Engineer: This site mixes exposed strand backbone, greasy side chains and charged groups, and a binder has to make up for the water it displaces from the polar ones. What are we working with?

Analyst: The target is the BPL/LPL catalytic domain of human mitochondrial lipoyl amidotransferase LIPT1, and the binder is a 65-residue minibinder. Every structure and outcome here is a computed prediction, not a laboratory measurement.

Engineer: The target sequence is: LEGKPILFFWQNSPSVVIGRHQNPWQECNLNLMREEGIKLARRRSGGGTVYHDMGNINLTFFTTKKKYDRMENLKLIVRALNAVQPQLDVQATKRFDLLLDGQFKISGTASKIGRTTAYHHCTLLCSTDGTFLSSLLKSPYQGIRSNATASIPSLVKNLLEKDPTLTCEVLMNAVATEYAAYHQIDN

The starting binder is: MDRFDDDGPPYAPRQNEDQYIVMIRQDNKPMTESERQEWLASLSPEERRMMEAAFAAIGLELLPL

How does M31S, in a binder loop, affect binding?

Analyst: Predicted binding is unaltered and remains poor. Neither version settles into a reliable pose, so contacts cannot tell us what trading methionine for a small hydroxyl does. The start remains the working design.

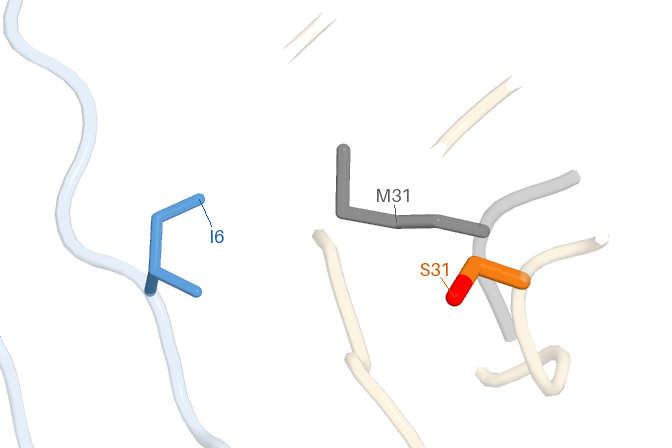
Binder M31S beside target I6, with the old side chain gray, the new one orange and target residues blue. The close-ups each come from a single predicted structure, whose polar contacts are dashed; the text goes by what most predictions agree on, which may be fewer bonds.

Engineer: Is binding lower or higher after the loop substitution D2I?

Analyst: Neither; it is predicted to be equally poor. A branched hydrocarbon replaces a carboxylate, but the binder's placement stays uncertain, and the substitution is set aside.

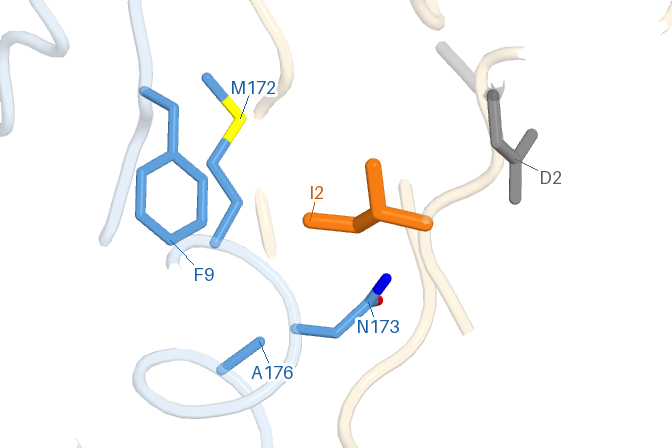
D2I with target F9, M172, N173 and A176, the old binder laid onto the new pose.

Engineer: Does the W39F mutant, in the binder's first helix, lose affinity?

Analyst: No, predicted affinity stays at the same low level. The ring shrinks and loses its hydrogen-bond donor, with no dependable pose either way. W39 stays.

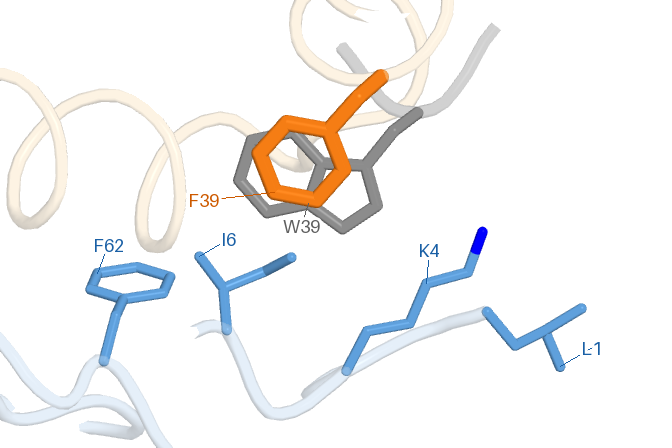
W39F with target L1, K4, I6 and F62.

Engineer: Does the loop mutant D18E bind less well than the working design?

Analyst: No, it is modelled as just as weak. Lengthening the acid by one carbon leaves the docking unresolved, so it is not kept.

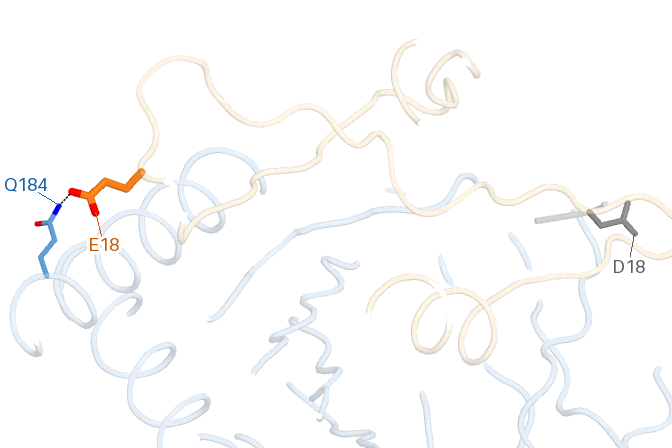
D18E with target Q184, the old binder laid onto the new pose.

Engineer: Characterise the effect of D18F at that same position.

Analyst: Favourable: predicted binding improves. The binder now has a defined pose, where F18 rests against target A41 and makes a backbone-to-backbone hydrogen bond with target S13. That bond needs no particular side chain, so the ring's packing may be what helps this poorly anchored binder settle. D18F enters the working design.

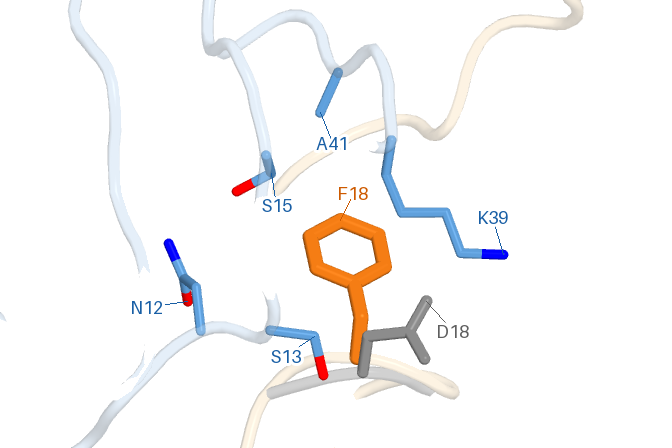
D18F with target N12, S13, S15, K39 and A41.

Engineer: Is binding lower or higher after E61G, in the binder's C-terminal loop?

Analyst: Lower, by prediction. E61 pairs its backbone with that of target R42, whereas the mutant cannot be placed reliably. Glycine could make the same bond, so its flexibility may be loosening this stretch. E61 stays.

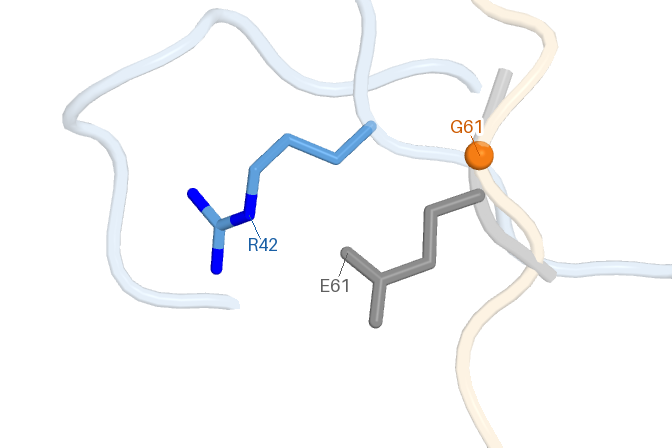
E61G with target R42.

Engineer: Does V22A, in the binder's strand, cost affinity?

Analyst: No, predicted affinity is preserved. Alanine loses valine's packing against target F9 but keeps the backbone bond to it. Elsewhere, binder P9 gains contact with target Q11, M54 and M172, while binder I58 and L62 leave target H121 and K39, respectively. Backbone pairing may matter more here than side-chain bulk. The working design keeps V22.

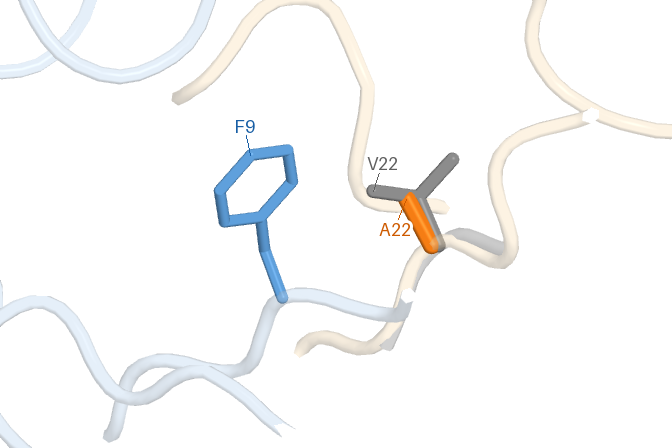
V22A with target F9.

Engineer: Does the L65R mutant, at the binder's C-terminus, bind less well?

Analyst: No, it is expected to bind about as well. Leucine lies against target M33, R34 and L40, while the charged replacement has no trustworthy placement. The contacts do not explain the tie, and L65 stays.

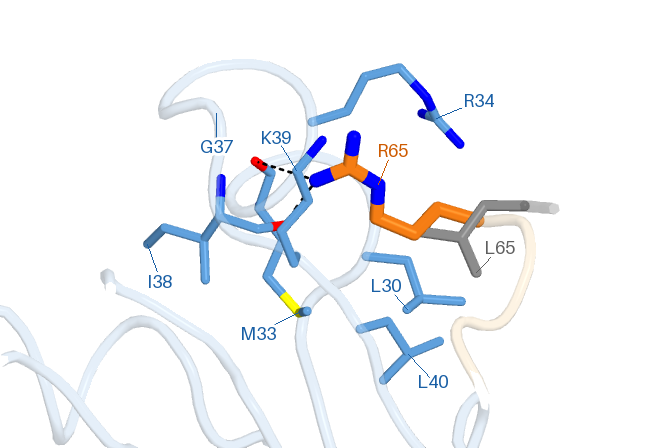
L65R with target L30, M33, R34 and G37 through L40, the old binder laid onto the new pose.

Engineer: What does D2I do now that the binder carries F18?

Analyst: It is favourable: computed binding improves. Aspartate has no stable contact, whereas isoleucine nestles against target F9, M172 and N173, and its backbone hydrogen-bonds to N173. Binder M1 also reaches target N173, and binder F4 meets target C168 and bonds through its backbone to target E169.

A hydrophobic anchor plausibly pins down the N-terminus, but only once the rest is docked, which would explain its earlier lack of effect. D2I is carried forward.

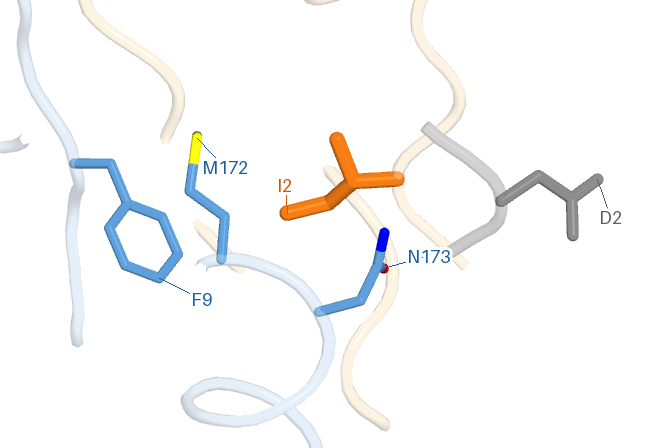
D2I with target F9, M172 and N173, the old binder laid onto the new pose.

Engineer: Is binding lower or higher after Q26P, in the loop following the binder's strand?

Analyst: Neither; the prediction is essentially the same. Proline gives up a hydrogen bond to the backbone of target P5, still touches target P5 and I185, and adds Y179 and H183. Binder D27 and N28 gain contacts, while binder F4, I21 and V22 lose some. These changes may cancel, and Q26 stays.

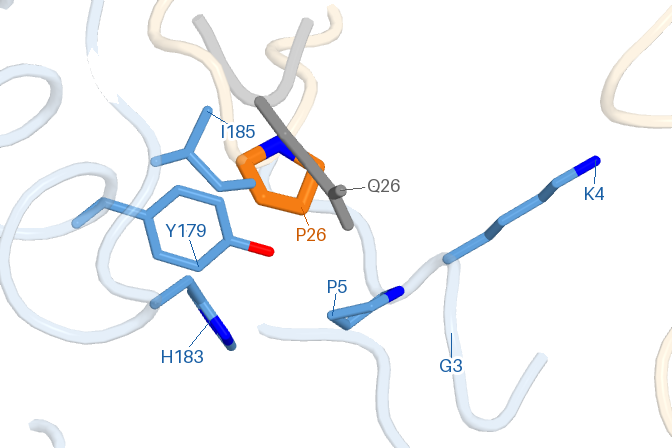
Q26P with target G3, K4, P5, Y179, H183 and I185.

Engineer: Does the N28G mutant, in the same loop, lose affinity?

Analyst: No, it makes a large gain in predicted affinity. Asparagine sits against target A176 and hydrogen-bonds to T177, while glycine only grazes target A176 and A180. The contacts alone do not explain the gain. Perhaps glycine relieves crowding against this target helix, or permits a turn that strains asparagine. N28G joins the working design.

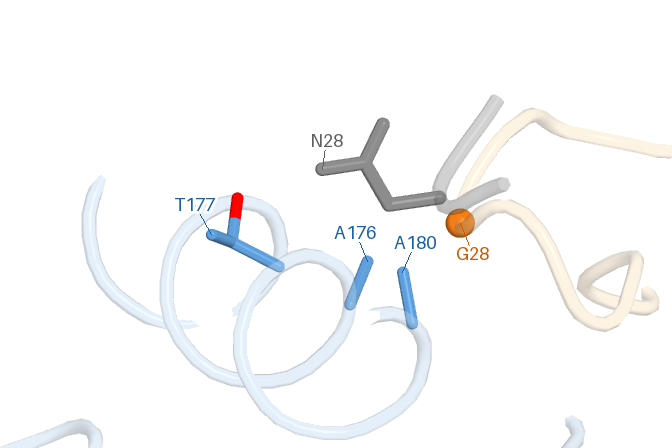
N28G with target A176, T177 and A180.

Engineer: Does the E46A mutant, in the binder's second helix, bind less well?

Analyst: No, about as well in the prediction. Glutamate hydrogen-bonds to target T116, T117 and the backbone of R115, while alanine merely brushes the threonines. Binder Q26 and W39 gain contacts as binder I21 and M50 lose some. Glutamate's bonds may only just repay the cost of shedding its water. E46 stays.

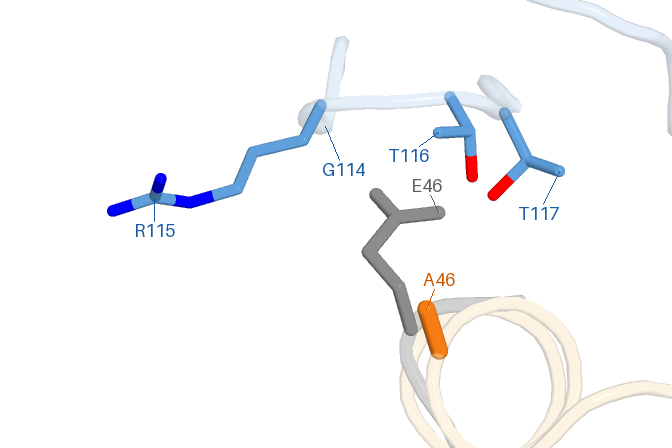
E46A with target G114, R115, T116 and T117.

Engineer: Characterise the effect of F18D, which restores the starting residue.

Analyst: Neutral: predicted binding is about the same. Aspartate keeps the backbone bond to target S13 and the contact with K39, loses S15 and A41, and leans on S13. Binder M1 and F4 add contacts, binder I21 leaves target W10, and binder R49 approaches the like-charged target R115.

The ring's earlier benefit seems to depend on context: with I2 and G28 present, the binder may hold its pose without it. F18 is retained.

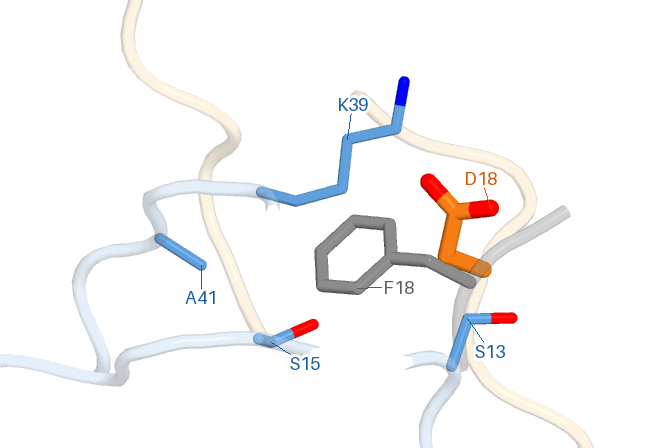
F18D with target S13, S15, K39 and A41.

Engineer: Is binding lower or higher after G59L, in the loop beyond the binder's second helix?

Analyst: Higher, as modelled. Both glycine and leucine only skim target R42, R43 and R44. However, binder A56 gains backbone-to-backbone bonds with target R44 and S45, while binder I21 loses contact with target F8. Leucine may act indirectly, restricting the loop so that the nearby backbone lines up. G59L is kept.

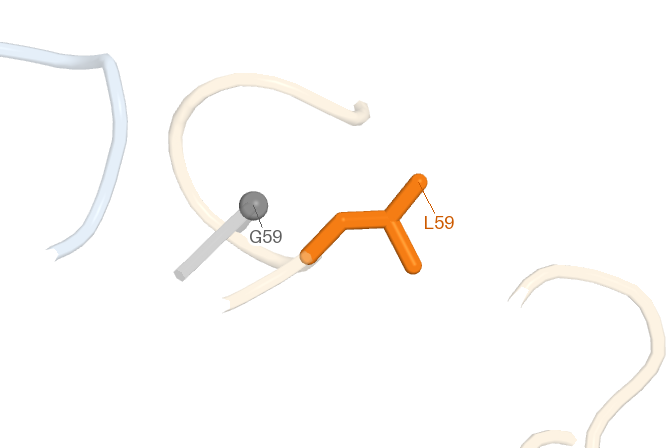
G59L, with no target residue close enough to be drawn.

Engineer: Which design comes out best overall?

Analyst: The D2I/D18F/N28G/G59L mutant. It is predicted to bind far better than the start, with moderate confidence in its interface.

Its sequence is: MIRFDDDGPPYAPRQNEFQYIVMIRQDGKPMTESERQEWLASLSPEERRMMEAAFAAILLELLPL

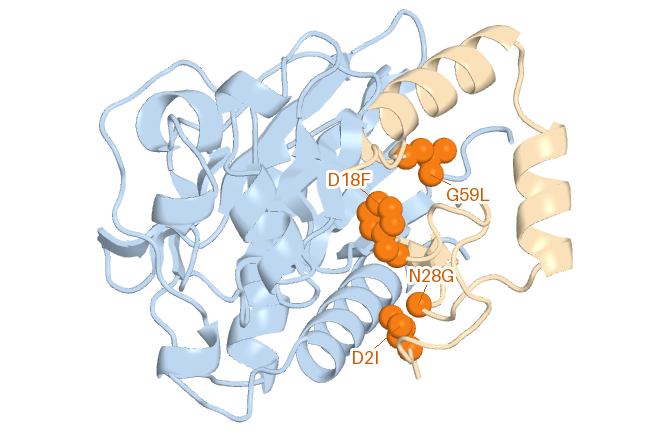
The whole final complex, with the target pale blue, the binder pale orange and side chains that differ from the start as orange spheres.

Engineer: What does this target want from a binder?

Analyst: The predictions favour backbone pairing surrounded by hydrophobic packing. Binder F18, Y20, V22 and I24 pair with target S13, Q11, F9 and L7, respectively, while binder A56, E61 and L63 bond along the target's L40 to S45 stretch. Binder W39, M50 and M51 gather at target F62, and binder M23 and F55 meet target F8, though most of these are not tested individually.

For side chains, they favour a branched hydrophobe at binder position 2 once the pose is established, glycine at 28, and leucine over glycine at 59. An aromatic at 18 helps the poorly anchored binder but appears dispensable later. Positions 22, 26 and 46 tolerate the substitutions tried, as does 65, with a less certain pose.

They argue against glycine at 61 and asparagine at 28, despite the latter's hydrogen bond. Flexibility appears to suit one loop and harm another, and a hydrogen bond alone is no assurance of better predicted binding.